Mutating a minibinder against a Trichosporon asahii serine hydrolase

The surface this binder covered was largely made of loops, with acidic and basic side chains scattered around a few hydrophobic ones. It belongs to a serine hydrolase domain-containing protein from Trichosporon asahii var. asahii, and the binder was a helical miniprotein of 92 residues.

Target sequence: MSATKLKILCLHGFTSSAARLSRQLAPVVQASAPWANFTFVDAPFAVEPGYAWWRAQDRSGPDGDYAVYEGWPKSRTYLHDILREQGPFDGVLGFSQGAVVTSLLCLMPEFRDKFGFGVIIGGFKARDPELRRNYEESNPGFDRRSLHVWGREDDIVPPRASEKLSEMFKNPELIVHSGGHVIPTAEEEIGKWTAFFRERAGAKAAREGSKAKY

Starting binder: MPKSVSDLSPEQRARLSKFLRAHMASVAKEADEKGDDNADIQVFSERKMKEFFKKNRSEVSRIFFGNPGSASDDEVDYAVSLIKDRINSIVG

Folding the sequences together gives this model.
């Protein structure tokens, strides 16, 4: 009897790539192979080095500083096409800028029903005011499972920012580690990664009835 | 003058990490006092960072320039630019 493996779309950070994220996540991918397959894509805008989902343009306003995310409409269309043409995906995973993208996919009505869970690593709420509407209290939120990962010593993305993002999610699980702005791959964290993906694969199998008698 | 954060010594980088986390805490405290829902993005503000660095000129001098003096306005501007460049290169 074969288990149904998860199919997970993976979104890299700013100036990074599918190839770089694959290397950063390799210990997790290797340990999770019994339960999950990972699909890595390059963001649509070539930057130097690598690729991006947007370029942030800093602005000042009466309520403080913010950003305009140049390129988001094209990235939105690109992701919609990937989810339609390469899906179905069971989950979406993102690191840094890709984590912000993943959070938006989880919270936007047009995307949130296209996959069953989100994995958000070193994430924060989008700084673009148009996109920040997705984090308002009136949004019913993401009621499917999510995994939120951040480091206590992150001096790029404040741990509080990642925590605040996680509060938009109704069924969160947390990996809070002792490092900085990194994907944690030490032995302790690997156990937590594999436990999450094993549980998600079991939930998929139960919905499909393949061995749910369970 | 360092060209990037990677030119700093391990001791300077450890001090920098603590200093940046103190900046983050300062922004969070101000936001809590004002009830500001946008506090999470003000940690990325160049203006807020410059204000914090100016309040802590001796630590800026120690971290970025390796001396016990007080950082000038030009040195603060330079230090802030290095951190902003690092952040922008990572988070976009």
């Amino acid at each position: 009897m074969s288990a149904t493996k998860l199919k997970i779309l993976c979104l890299h950070g700013f100036t990074s790539s599918a190839a770089r994220l694959s290397r950063q996540l390799a210990p997790v991918v290797q340990a999770s192979a019994p339960w999950a397959n990972f699909t890595f894509v390059d963001a649509p805008f070539a930057v130097e080095p690598g690729y991006a989902w947007w370029r942030a343009q800093d602005r000042s306003g009466p309520d403080g500083d913010y950003a305009v995310y140049e390129g988001w409409p094209k990235s939105r269309t690109y992701l919609h096409d990937i989810l339609r043409e390469q899906g179905p995906f069971d989950g979406v995973l993102g690191f840094s800028q890709g984590a912000v993208v993943t959070s938006l996919l989880c919270l936007m009505p047009e995307f949130r029903d296209k996959f069953g869970f989100g994995v958000i690593i070193g994430g924060f709420k989008a700084r673009d005011p148009e996109l920040r509407r997705n984090y308002e209290e009136s949004n019913p939120g993401f009621d499917r499972r999510s995994l939120h990962v951040w480091g206590r010593e992150d001096d790029i993305v404040p741990p509080r920012a990642s925590e605040k993002l996680s509060e938009m999610f109704k069924n969160p699980e947390l990996i809070v580690h002792s490092g900085g702005h990194v994907i944690p791959t030490a032995e302790e964290e690997i156990g937590k990664w594999t436990a999450f993906f094993r549980e998600r694969a079991g939930a998929k199998a139960a919905r499909e009835g393949s061995k749910a008698k369970y | 003058m360092p060209k990037s954060v990677s030119d700093l010594s391990p001791e300077q980088r450890a001090r920098l990490s603590k200093f940046l986390r103190a900046h983050m805490a300062s922004v969070a405290k101000e936001a809590d006092e004002k009830g500001d829902d946008n506090a999470d993005i003000q940690v990325f503000s160049e203006r807020k960072m410059k204000e914090f660095f100016k309040k802590n000129r001796s630590e800026v001098s120690r971290i970025f320039f390796g001396n016990p003096g007080s950082a000038s306005d030009d040195e603060v501007d330079y230090a802030v630019s290095l951190i902003k460049d690092r952040i922008n290169s990572i988070v976009g």

All structures and outcomes here were predicted computationally, and none was tested at the bench. Each design was made from, and compared with, the best one so far, called the parent sequence. Mutations always refer to the binder.

1. Ser17→Pro + Ile87→Met. Ser17, in helix 1, hydrogen-bonded to target Asp155, while Ile87, in helix 5, had no consistent contact. The predicted interface was worse than the parent sequence's. Pro17 rested on target Asp155 without the hydrogen bond, and Met87 only grazed target Ile156. Proline lacks a hydroxyl and can strain a helix, making it a suspect, but neither mutation was tested alone.

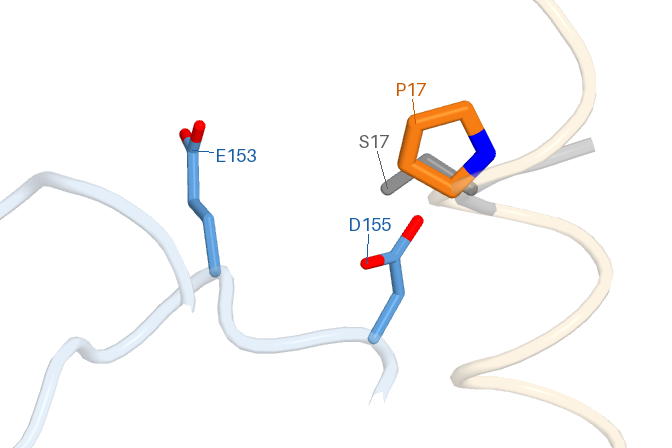
Ser17→Pro beside target Glu153 and Asp155, with the old side chain gray, the new one orange and target residues blue. Here and below, any dashes link polar atoms that lie close in one sampled model; the description keeps to bonds found in a majority of the models.

2. Gly92→Phe. The C-terminal glycine hydrogen-bonded through its backbone to target Arg127. Versus the parent sequence, the variant was predicted to be the weaker binder. Phe92 lay against target Ala56 and Arg127, and its backbone bonded to target Gln97 instead. Fitting the ring may have pushed the terminus out of a better position.

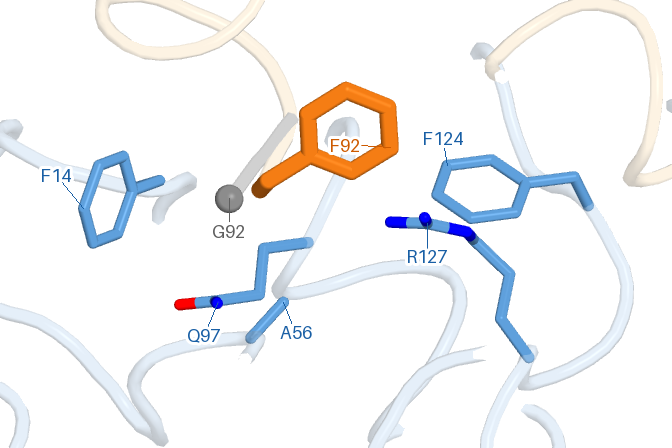
Gly92→Phe among target Phe14, Ala56, Gln97, Phe124 and Arg127.

3. Arg86→Val. From helix 5, Arg86 formed a salt bridge with target Asp155 and leaned on target Ile156. The modelled hold was neither firmer nor looser, so the parent sequence stayed. Val86 lost the bridge and hardly reached target Ile156, suggesting that those arginine contacts contributed little overall.

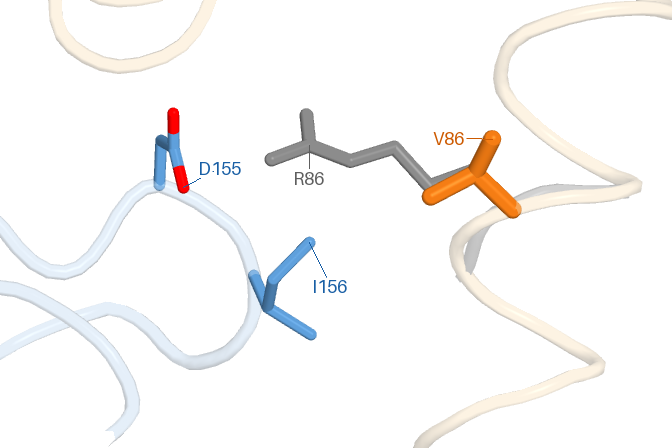
Arg86→Val next to target Asp155 and Ile156.

4. Ser17→Lys. This replaced the serine that hydrogen-bonded to target Asp155. The design underperformed the parent sequence in the prediction. Lys17 formed a salt bridge with target Glu153, while binder Arg21 lost its contact there. As with proline, the serine's hydrogen bond was gone, and a new charge pair apparently could not make up for it.

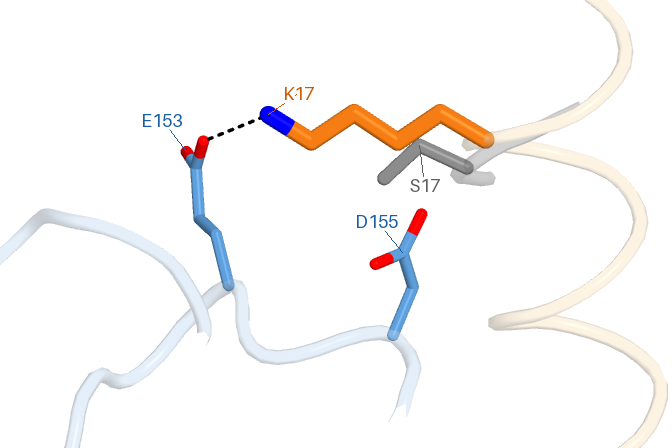
Ser17→Lys near target Glu153 and Asp155.

5. Lys84→Val. Lys84, in helix 5, paired with target Asp58 but also sat near the positive charge of target Arg127. Predicted affinity was about level, and the mutation was not kept. Val84 made no lasting contact, so losing an attraction and a repulsion together may have cancelled out.

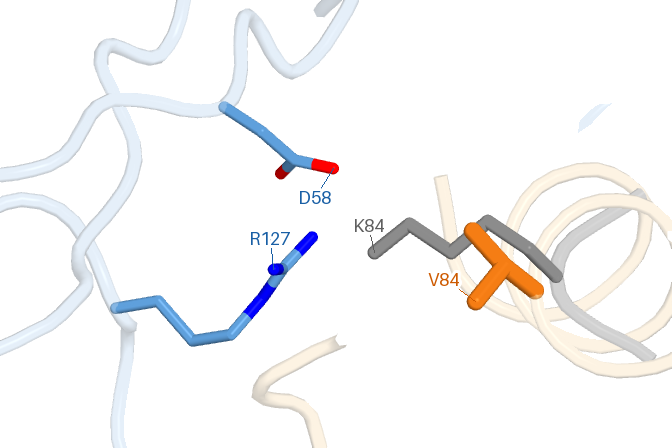
Lys84→Val with target Asp58 and Arg127.

6. Arg21→Tyr + Asn88→Val. Arg21, in helix 1, lay against target Glu153, and Asn88, in helix 5, brushed target Phe14 and Asp58. The computed interface was far worse than the parent sequence's. Tyr21 hydrogen-bonded to the backbone of target Glu153 and Asp154, while Val88 skimmed target Phe14 and Arg127. Removing a positive charge beside an acidic loop could have hurt, as could losing the polar asparagine; the two cannot be separated here.

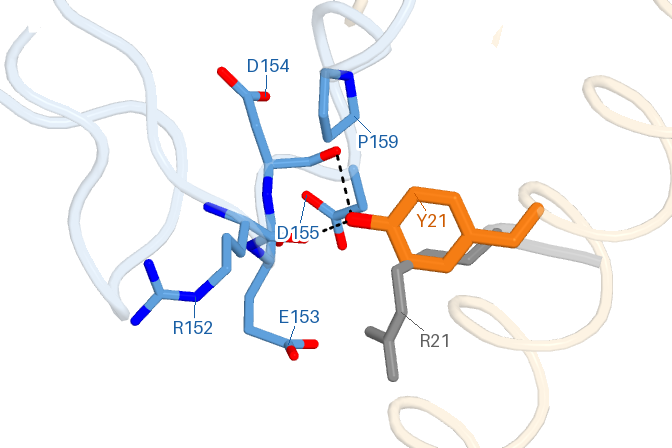
Arg21→Tyr beside target Arg152, Glu153, Asp154, Asp155 and Pro159.

7. Gly92→Trp. The terminal glycine's contact was its backbone hydrogen bond to target Arg127. This variant was expected to bind much more weakly than the parent sequence. Trp92 settled against target Phe14 and Ala56, with its backbone bonded to target Trp54. Both aromatic replacements thus rerouted the terminal hydrogen bond, which suggests that bulk fitted poorly here.

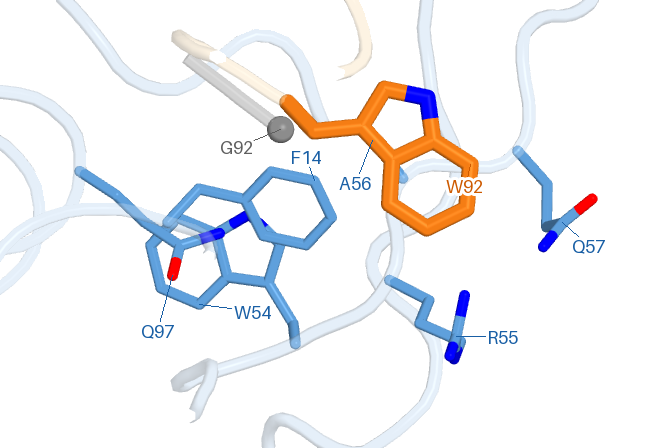
Gly92→Trp among target Phe14, Trp54, Arg55, Ala56, Gln57 and Gln97.

8. Arg86→Gln. The arginine bridged to target Asp155 and touched target Ile156. In the model, the design performed like the parent sequence, which was retained. Gln86 kept only the contact with target Ile156, again implying that the salt bridge was dispensable.

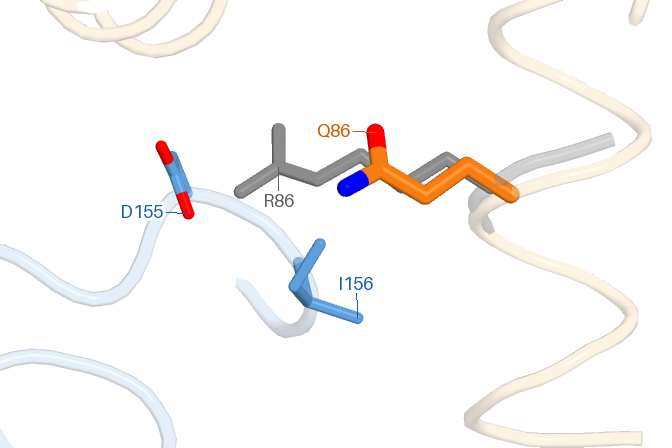
Arg86→Gln next to target Asp155 and Ile156.

9. Ser45→Arg. Ser45, in the loop after helix 2, sat against target Asp65 and hydrogen-bonded to it. The result was a large loss of predicted affinity. The variant could not be placed reliably on the target, so its contacts are unknown. Arginine may have been too long for the site, or repelled by nearby target Arg127.

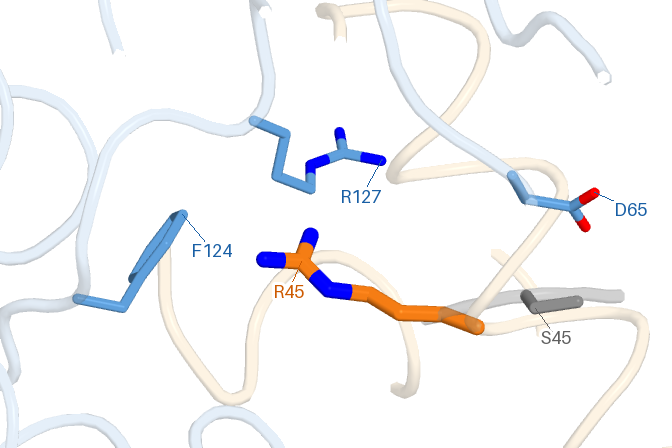
Ser45→Arg laid onto the earlier design's pose, with target Asp65, Phe124 and Arg127.

10. Arg47→Asn. Arg47, in helix 3, made only glancing contact with target Asp65. The predicted interface was about as good as before, and the parent sequence stood. Asn47 lightly touched target Ser60 and Asp65, consistent with a position on the rim of the site.

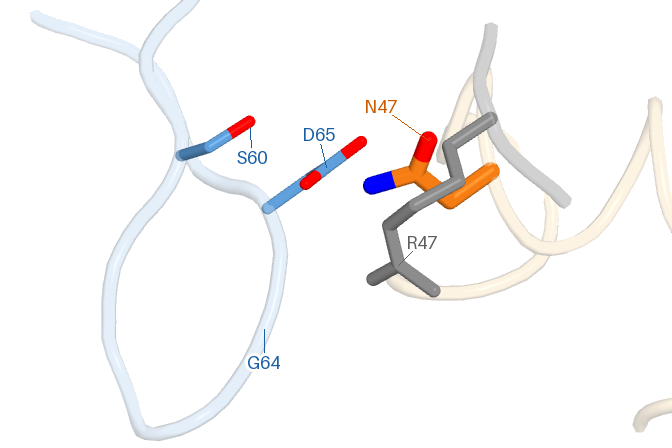
Arg47→Asn near target Ser60, Gly64 and Asp65.

11. Met24→Gly. Met24, in helix 1, covered target Asp155, Ile156 and Pro158. The modelled hold was firmer, and this design became the parent sequence. Gly24 scarcely reached target Pro158, binder Asp32 gained a salt bridge to target Lys164, and binder Arg86 lost its bridge to target Asp155. The helix may have settled differently, though the contacts do not clearly explain the gain.

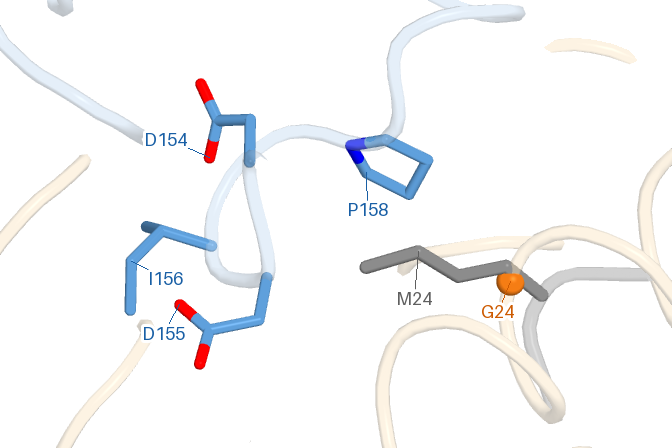
Met24→Gly facing target Asp154, Asp155, Ile156 and Pro158.

12. Asn88→Ile. In the new parent sequence, Asn88 hydrogen-bonded to target Asp58. The variant was predicted to be the weaker binder. Ile88 only brushed target Phe14, Asp58 and Arg127, so it probably gave up a polar interaction for little burial. The earlier valine here also belonged to a poorer design, though alongside another mutation.

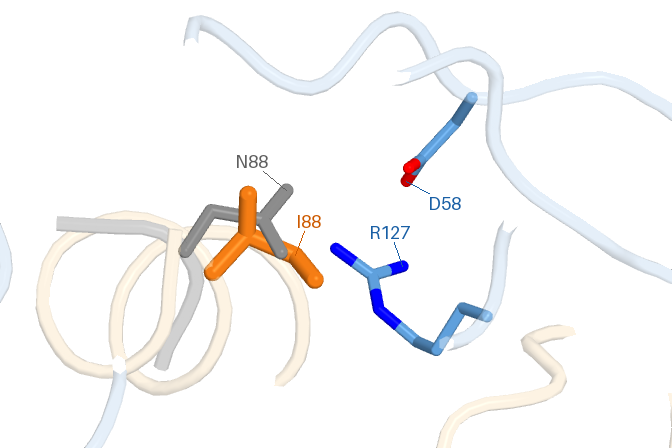
Asn88→Ile with target Asp58 and Arg127.

13. Ile90→Phe. Ile90, late in helix 5, rested on target Ile156. The design was computed to underperform the parent sequence. Phe90 kept that contact, reached target His181 and made a backbone hydrogen bond to target Ser96. Binder Arg86 regained its bridge to target Asp155, while binder Asp32 lost its bridge to target Lys164. The larger ring may have shifted the binder unfavorably despite the added contacts.

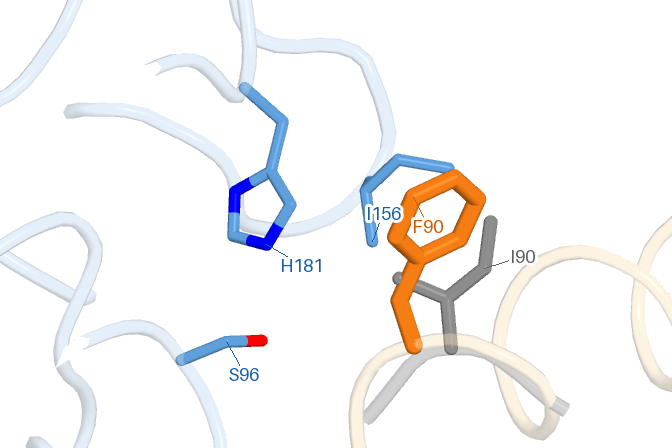
Ile90→Phe among target Ser96, Ile156 and His181.

14. Asp32→Glu. Asp32, in helix 1, paired with target Arg160 and Lys164. Predicted affinity was about unchanged, so aspartate stayed. Glu32 bridged only to target Arg160, which suggests that either acid served and the lysine pairing was optional.

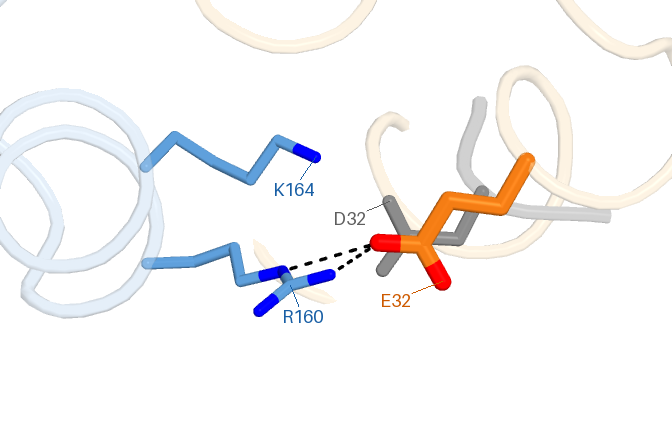
Asp32→Glu facing target Arg160 and Lys164.

15. Ala28→Glu + Val91→Ile. Ala28, in helix 1, touched target Arg160, and Val91, in helix 5, sat on target Phe124. The predicted interface was better than the parent sequence's, and both mutations were carried forward. Each new residue kept the old contact, and Glu28 added a salt bridge to target Lys164. Meanwhile binder Arg21 lost touch with target Glu153 and Asp155, and binder Asp32 lost its bridge to target Arg160. The new charge pair, fuller hydrophobic packing, or both could account for the gain.

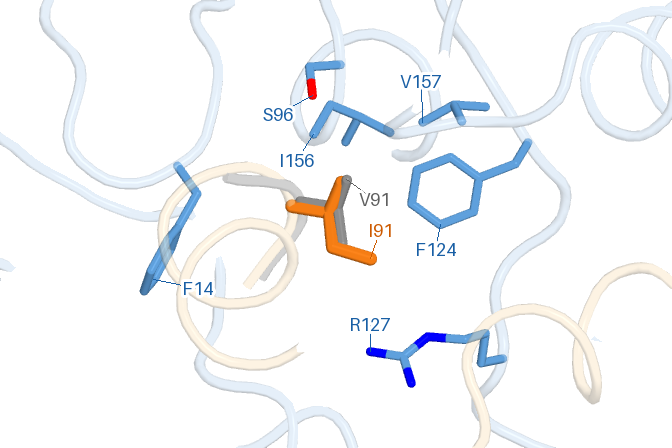
Val91→Ile among target Phe14, Ser96, Phe124, Arg127, Ile156 and Val157.

16. Phe44→Trp. Phe44, in helix 2, nestled against target Phe124, Arg127 and Pro158. The variant was expected to bind about as well as the parent sequence and was not adopted. Trp44 kept those partners, reached target Val157 and hydrogen-bonded to the backbone of target Ile156. Either ring seemed to fit, with no evident benefit from the extra contacts.

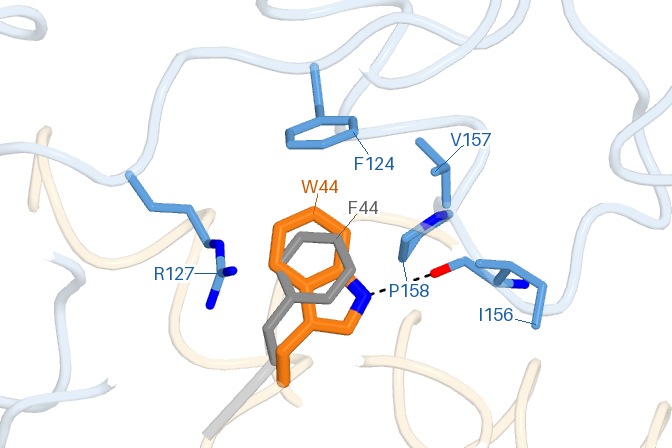
Phe44→Trp with target Phe124, Arg127, Ile156, Val157 and Pro158.

17. Asp40→Gln. Asp40, in helix 2, formed a salt bridge with target Arg132. Against the parent sequence, the modelled hold was looser. Gln40 merely lay against target Ala161, and binder Phe44 lost contact with target Pro158. Binder Asp32 gained bridges to target Arg160 and Lys164, but these apparently did not offset the lost charge pair.

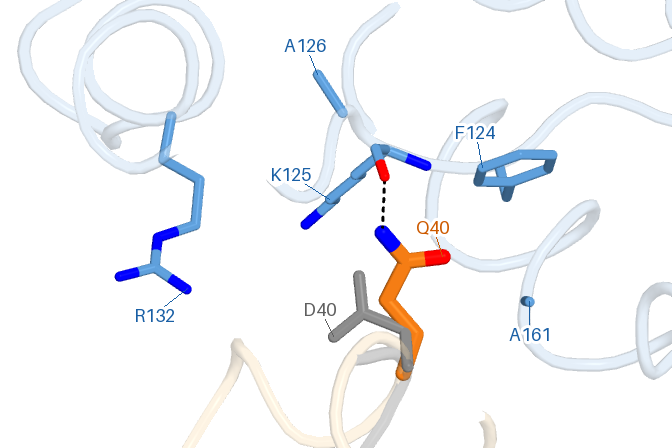
Asp40→Gln near target Phe124, Lys125, Ala126, Arg132 and Ala161.

18. Gly24→Phe. Gly24 by now had no consistent contact with the target. The design was predicted to outperform the parent sequence and replaced it. Phe24 covered target Asp155, Ile156 and Pro158, as methionine once had. Binder Arg21 returned to target Glu153 and Asp155, and binder Asp32 to target Arg160, although some contacts lapsed, including the bridge from binder Glu28 to target Lys164. Since glycine had beaten methionine, size alone is no explanation. A rigid ring may suit this patch better than a flexible chain, though the surrounding sequence had also changed.

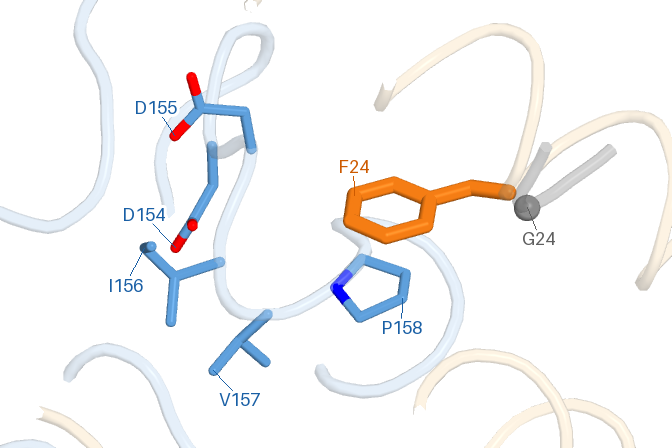
Gly24→Phe facing target Asp154, Asp155, Ile156, Val157 and Pro158.

The best design overall was design 18, which differed from the start by Met24→Phe + Ala28→Glu + Val91→Ile. It was predicted to be far better than the starting binder, with a confidently modelled interface.

Final binder: MPKSVSDLSPEQRARLSKFLRAHFASVEKEADEKGDDNADIQVFSERKMKEFFKKNRSEVSRIFFGNPGSASDDEVDYAVSLIKDRINSIIG

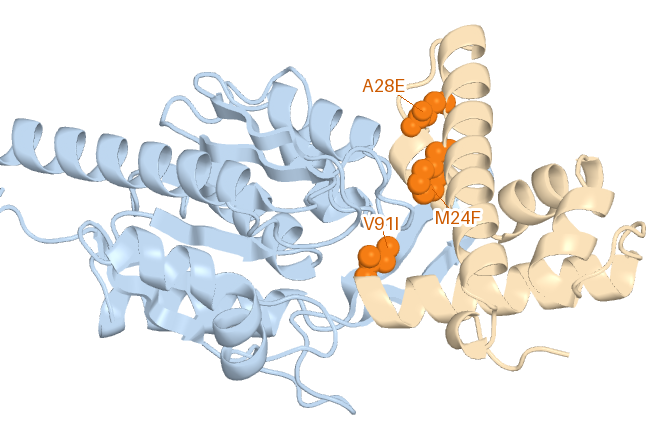
The final complex, with the target pale blue, the binder pale orange and the side chains that differ from the start as orange spheres.

For this target, the predictions favor a hydrophobic center: binder Phe24 over target Ile156 and Pro158, binder Ile90 on target Ile156, and an aromatic ring at binder position 44 against target Arg127. Binder Ile91 on target Phe124 and binder Glu28 beside target Arg160 are supported only as a pair. Around that center, they favor short polar side chains, with binder Ser17 at target Asp155, binder Ser45 at target Asp65 and binder Asn88 near target Asp58. They also favor binder Asp40 opposite target Arg132, and accept either acid at binder position 32.

Binder positions 47, 84 and 86 tolerated the replacements tried. The predictions argue against aromatic bulk at positions 90 and 92, arginine at 45, lysine at 17, isoleucine at 88 and neutral glutamine at 40, even where such a change brings new contacts.